# Side-chain replacements in a minibinder for a DksA C4-type domain-containing protein

Our target is a DksA C4-type domain-containing protein.

Target sequence: MLKDSIAQADKARLEWMLQQVEDHVARLREERSRLAPDSLEWGWVDEALFEARSLRRNLRTALRMAGSLFECERCGAIHNPEWVAAYGLRCDAECDGRLREVEV

Starting minibinder: MSVKEEFEEALKEFKEEFKEEISEIFSKTNNPYFIDFLYHSFEFIELFYENVDFLSDHELIILINYLKPAINGLEKLRIRLERSR

Nothing here is measured: every structure and every effect on binding is a model's prediction.

## S56D

We begin in a binder loop, where Ser56 only grazes the target's Arg13. With S56D, predicted binding is down against the parent sequence, our best design so far. Asp56 forms a salt bridge with Arg13, but it also sits near the target's Asp10 and Glu82, and their repulsion probably outweighs the gain. We keep the serine.

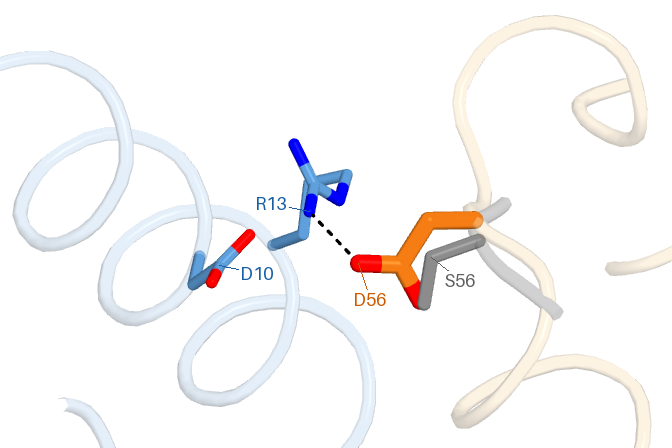
S56D beside the target's Asp10 and Arg13, with the old side chain gray, the new one orange and target residues blue. Each close-up shows one of several predicted models, with close polar atoms joined by dashes; the text counts only contacts that most of the models share.

## L55F/E59D

The binder's Leu55 rests on the target's Met17, while its Glu59 lies along Arg13, Leu14 and Met17 and pairs with the arginine's charge. L55F/E59D is predicted to weaken binding greatly. Phe55 touches Arg13, Trp16 and Met17; the shorter Asp59 keeps the salt bridge but loses Leu14. Extra bulk or lost reach could be responsible, and we drop both replacements.

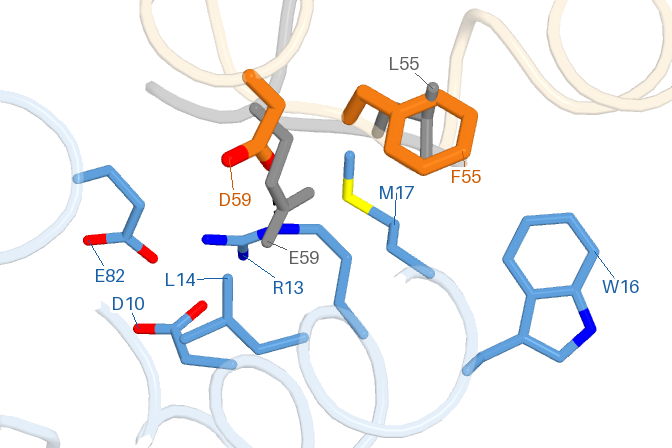
L55F/E59D with the target's Arg13, Leu14, Trp16 and Met17.

## Y66Q

On the binder's third helix, Tyr66 lies against the target's Glu51 and Leu55. The Y66Q mutant's affinity is estimated to be far below that of the parent sequence. Gln66 hydrogen-bonds to the target's Ser54 and still touches Leu55, but leaves Glu51. A thin polar side chain seems a poor substitute for a broad ring, so tyrosine stays.

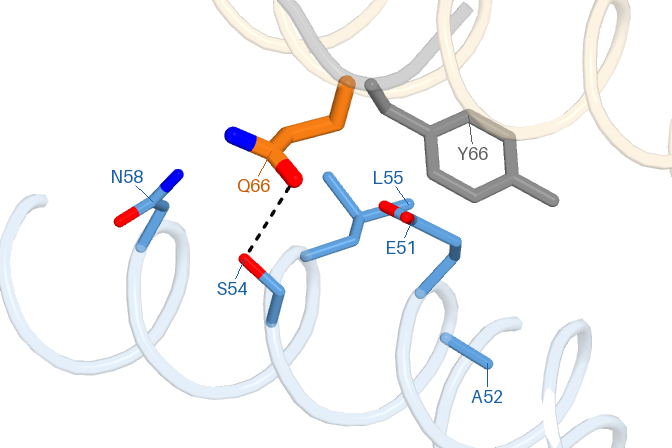
Y66Q with the target's Glu51, Ser54 and Leu55.

## F37I/F48M

Now take the binder's second helix. Phe37 touches the target's Leu28, Trp44, Val45 and Ala48, and Phe48 touches Trp16 and Met17. The F37I/F48M mutant is computed to be affinity-reducing. Ile37 meets only Glu31 and Val45, while Met48 exchanges Met17 for Gln20. Losing aromatic packing is a plausible cause, though we cannot say which ring matters more. We retain both.

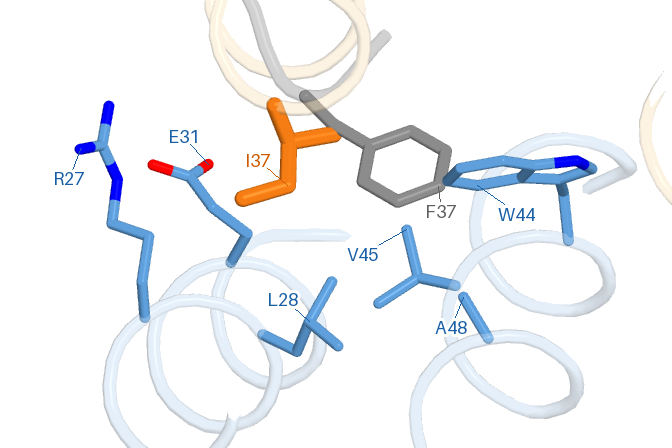
F37I with the target's Leu28, Glu31, Trp44, Val45 and Ala48.

## F34A

Near the start of that helix, the binder's Phe34 nestles against the target's Glu41, Trp44 and Val45. Swapped into the parent sequence, F34A impairs predicted binding. Ala34 reaches only Trp44, suggesting that a methyl group leaves too much of this patch uncovered. We discard it.

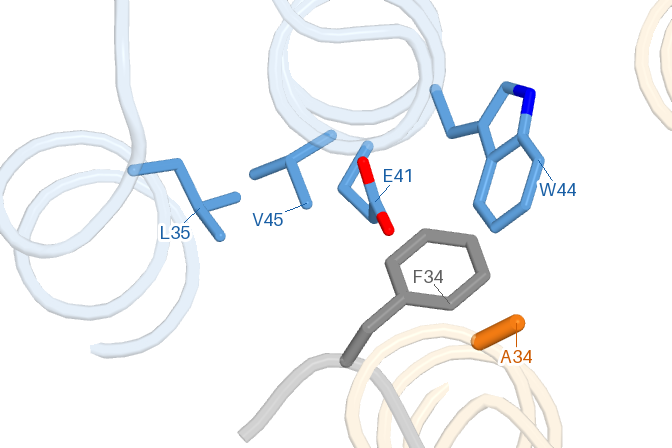
F34A with the target's Glu41, Trp44 and Val45.

## L55A/I62N

The binder's Leu55, remember, touches the target's Met17, and its Ile62 touches Leu59. After L55A/I62N, the binder is expected to hold on far more loosely than the parent sequence does. No reliable bound arrangement emerges, so we cannot read new contacts. Both replacements remove hydrophobic surface, which may explain the loss, and neither is kept.

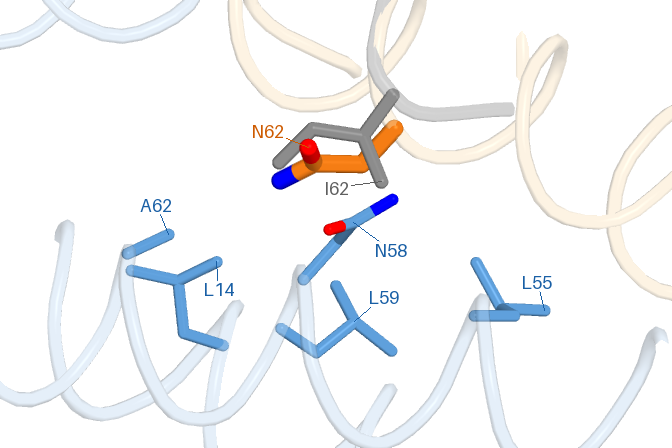
I62N in an overlay with the target's Leu55, Asn58, Leu59 and Ala62.

## F34I

Suppose the binder's Phe34, against the target's Glu41, Trp44 and Val45, becomes isoleucine. With F34I, modelled binding is down against the parent sequence. Ile34 keeps Glu41 and Trp44 but misses Val45, and the hydrogen bond from the binder's Thr29 to Glu41 disappears. Apparently shape matters here as well as hydrophobicity, so phenylalanine stays.

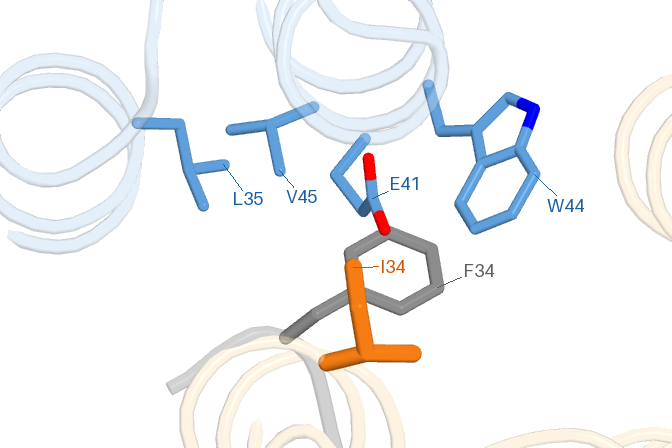
F34I with the target's Glu41, Trp44 and Val45.

## L63N

Leu63, on the binder's third helix, spans the target's Met17 and Leu55. L63N is predicted to weaken binding severely, and the mutant cannot be placed on the target with confidence. Asparagine is not much smaller than leucine, so the likely trouble is a polar amide between nonpolar neighbours. We keep the leucine.

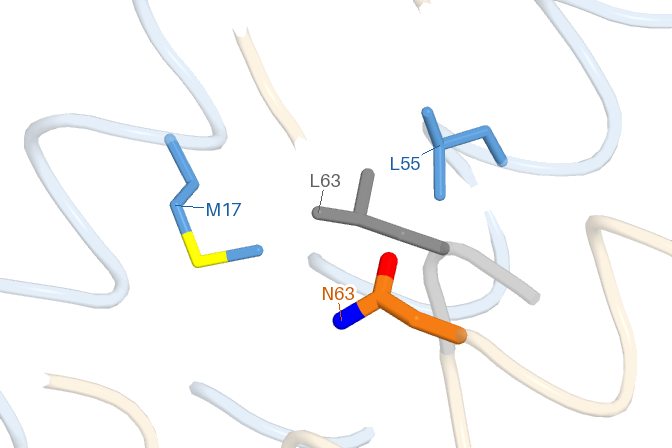
L63N with the target's Met17 and Leu55.

## F34N/L63G

This mutant changes the binder's Phe34, on the target's Glu41, Trp44 and Val45, together with its Leu63, on Met17 and Leu55. Affinity is estimated to be far lower than that of the parent sequence. The bound arrangement is again uncertain. Stripping hydrophobic packing from separate patches probably hurts, and glycine may also loosen the helix. We set the pair aside.

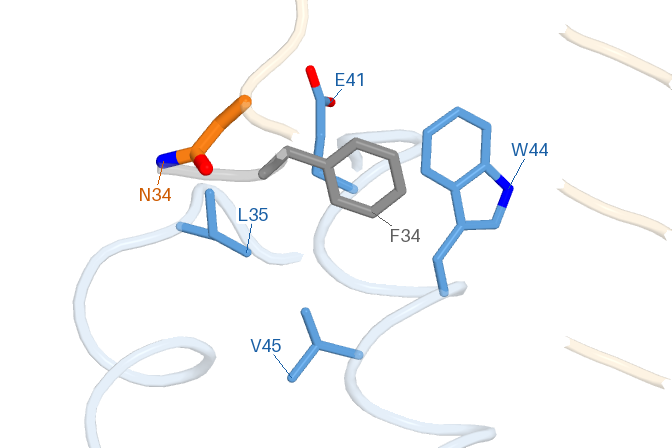
F34N with the target's Glu41, Trp44 and Val45.

## N51V

At the end of the binder's second helix, Asn51 leans on the target's Trp16. The N51V mutant is computed to be affinity-enhancing. Val51 touches both Trp16 and Met17, and nearby packing shifts, with the binder's Phe44 now reaching Met17. A small hydrophobic side chain plausibly suits this nonpolar surface better than an amide that must shed water. This becomes our parent sequence.

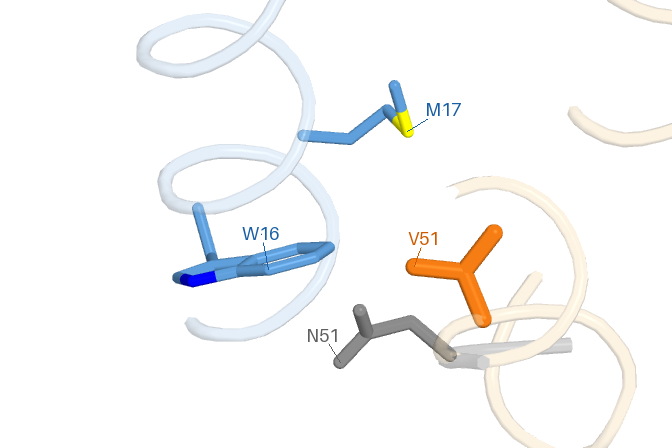
N51V with the target's Trp16 and Met17.

## K76R/R80D

Farther along the binder's third helix, Lys76 touches the target's Trp44, and Arg80 touches Leu40 and Trp44. Swapped into the parent sequence, K76R/R80D boosts predicted binding. Arg76 forms a salt bridge with the target's Glu47, while Asp80 touches only Leu40. The new charge pairing is an attractive explanation, but neither replacement is tried alone. We carry both forward with Val51.

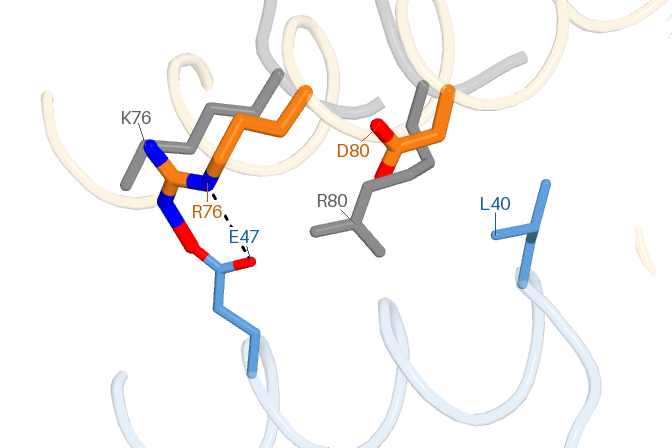
K76R/R80D with the target's Leu40 and Glu47.

## Y66F/L77M

The binder's Tyr66 lies on the target's Glu51 and Leu55, and its Leu77 on Leu40 and Trp44. After Y66F/L77M, the modelled grip is looser than that of the parent sequence. Phe66 preserves the tyrosine's contacts, whereas Met77 loses Leu40. That points toward position 77, although the missing hydroxyl could matter too. We adopt neither.

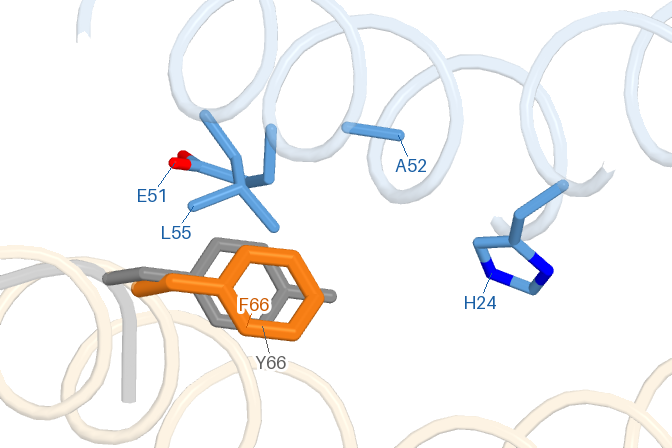
Y66F with the target's Glu51 and Leu55.

## E59M

The binder's Glu59 runs along the target's Arg13, Leu14 and Met17, making its salt bridge with the arginine. With E59M, predicted binding is down against the parent sequence. Met59 touches Leu14 and Ala62 and loses the bridge, and the backbone hydrogen bond between the binder's Phe54 and Arg13 also goes. Alongside the earlier aspartate, this suggests that both charge and reach count. Glutamate stays.

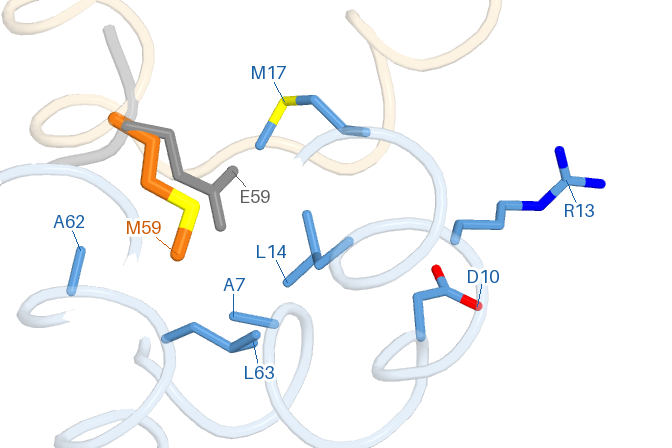
E59M with the target's Arg13, Leu14, Met17 and Ala62.

## F34I in the N51V/K76R/R80D background

In the current parent sequence, the binder's Phe34 touches the target's Leu35, Glu41 and Trp44. Here F34I is predicted to weaken binding greatly, a larger penalty than before. Ile34 misses Leu35, the binder's Thr29 loses its hydrogen bond to Glu41, and its Phe37 leaves Arg27 and Glu31. The ring may help position its neighbours, and we keep it.

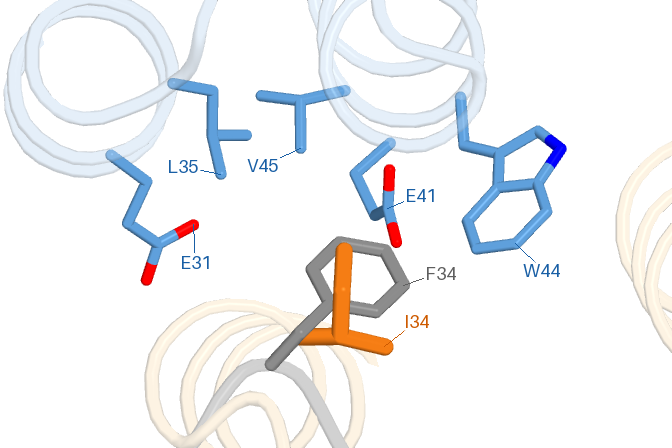
F34I with the target's Glu31, Leu35, Glu41 and Trp44.

## L55K/L74K

The binder's Leu55 now touches the target's Arg13 and Met17, and its Leu74 touches Trp44. The L55K/L74K mutant's affinity is estimated to be far below that of the parent sequence, with no trustworthy model of the complex. Charges on nonpolar patches are probably costly, and Lys55 might also be repelled by Arg13. We cannot apportion the effect, and both leucines stay.

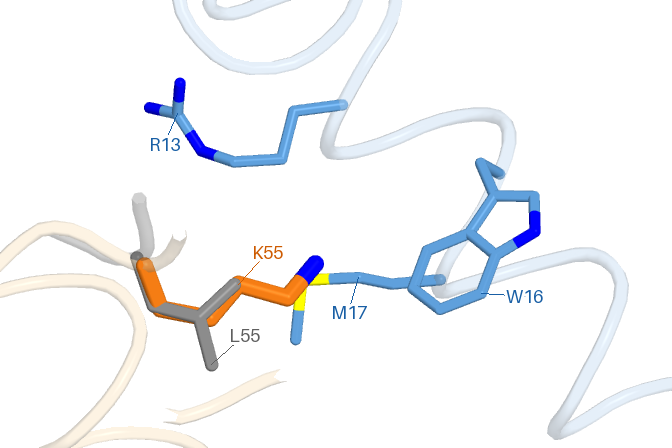
L55K in an overlay with the target's Arg13, Trp16 and Met17.

## F34Y

Here we add just a hydroxyl to the binder's Phe34, which sits among the target's Leu35, Glu41 and Trp44. The F34Y mutant is computed to be strongly affinity-reducing. Tyr34 retains only Trp44, and the binder's Asn31 replaces Thr29 in hydrogen-bonding to Glu41. So a ring is not enough: the site seems to need phenylalanine's particular size and nonpolar tip. We discard the tyrosine.

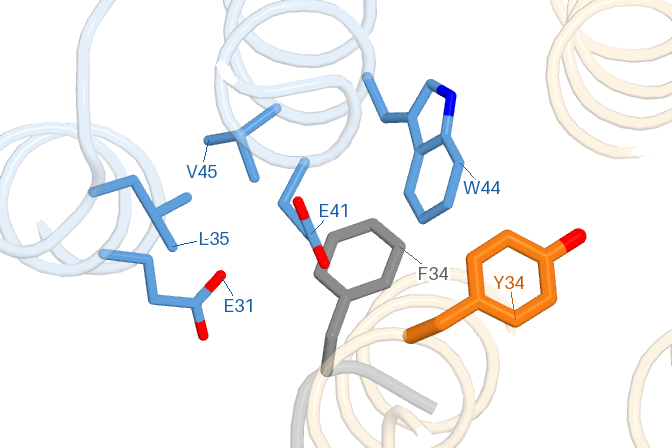
F34Y with the target's Leu35, Glu41 and Trp44.

## L77M

Now we change the binder's Leu77, on the target's Leu40 and Trp44, by itself. Swapped into the parent sequence, L77M impairs predicted binding. Met77 again keeps Trp44 and loses Leu40, so branched leucine probably spans them better. This replacement could account for the Y66F/L77M result, leaving the effect of Y66F unresolved. Leucine stays.

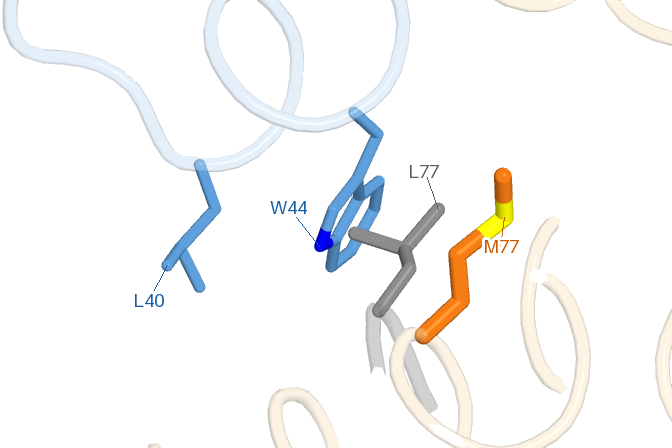
L77M with the target's Leu40 and Trp44.

## F34T/S41A

The binder's Phe34 touches the target's Leu35, Glu41 and Trp44, while its Ser41 makes a hydrogen bond, involving backbone, with His24. After F34T/S41A, the binder is expected to hold on far more loosely than the parent sequence does. Thr34 reaches only Trp44, and Ala41 scarcely brushes His24. The other mutants make position 34 the likely cause, though Ala41 may contribute. We keep neither.

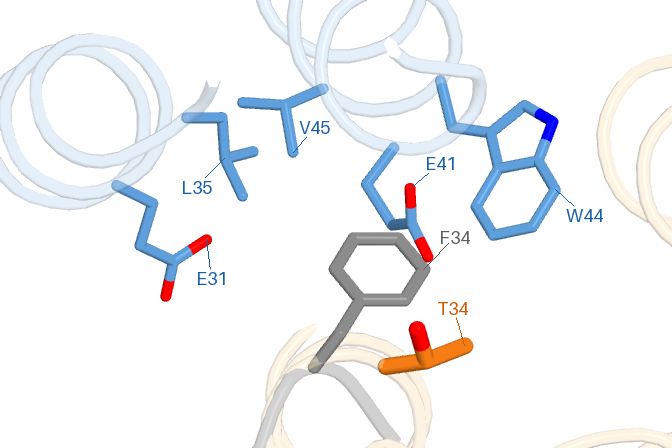
F34T with the target's Leu35, Glu41 and Trp44.

## What the predictions favor

Our best design is N51V/K76R/R80D, with a confidently modelled interface and better predicted binding than the start.

Its sequence: MSVKEEFEEALKEFKEEFKEEISEIFSKTNNPYFIDFLYHSFEFIELFYEVVDFLSDHELIILINYLKPAINGLERLRIDLERSR

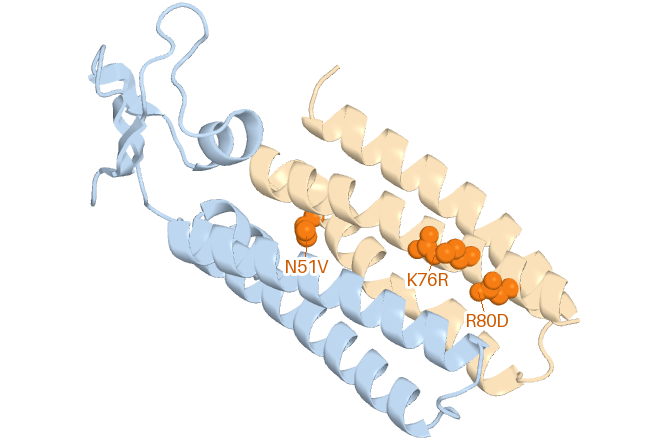
The final complex, with the target pale blue, the binder pale orange and side chains that differ from the start as orange spheres.

Around the target's Trp44, the predictions favor closely fitted hydrophobic side chains on the binder: phenylalanine at 34 and leucine at 77. Phe37 and Leu74 also look worth keeping, though each is changed only in a pair. Nearby, Arg76 can pair with the target's Glu47, a feature tested only together with Asp80.

Along the target's Trp16, Met17 and Leu55, they favor a nonpolar face, with valine at binder position 51, leucine at 63 and a ring at 66. The binder's Phe48, Leu55 and Ile62 have support only from paired replacements. At the edge, they favor glutamate at binder position 59, opposite the target's Arg13.

They argue against shrinking these hydrophobic side chains or making them polar, against even a hydroxyl at position 34, and against an acid at 56, where a new salt bridge comes with repulsion from the target's Asp10 and Glu82.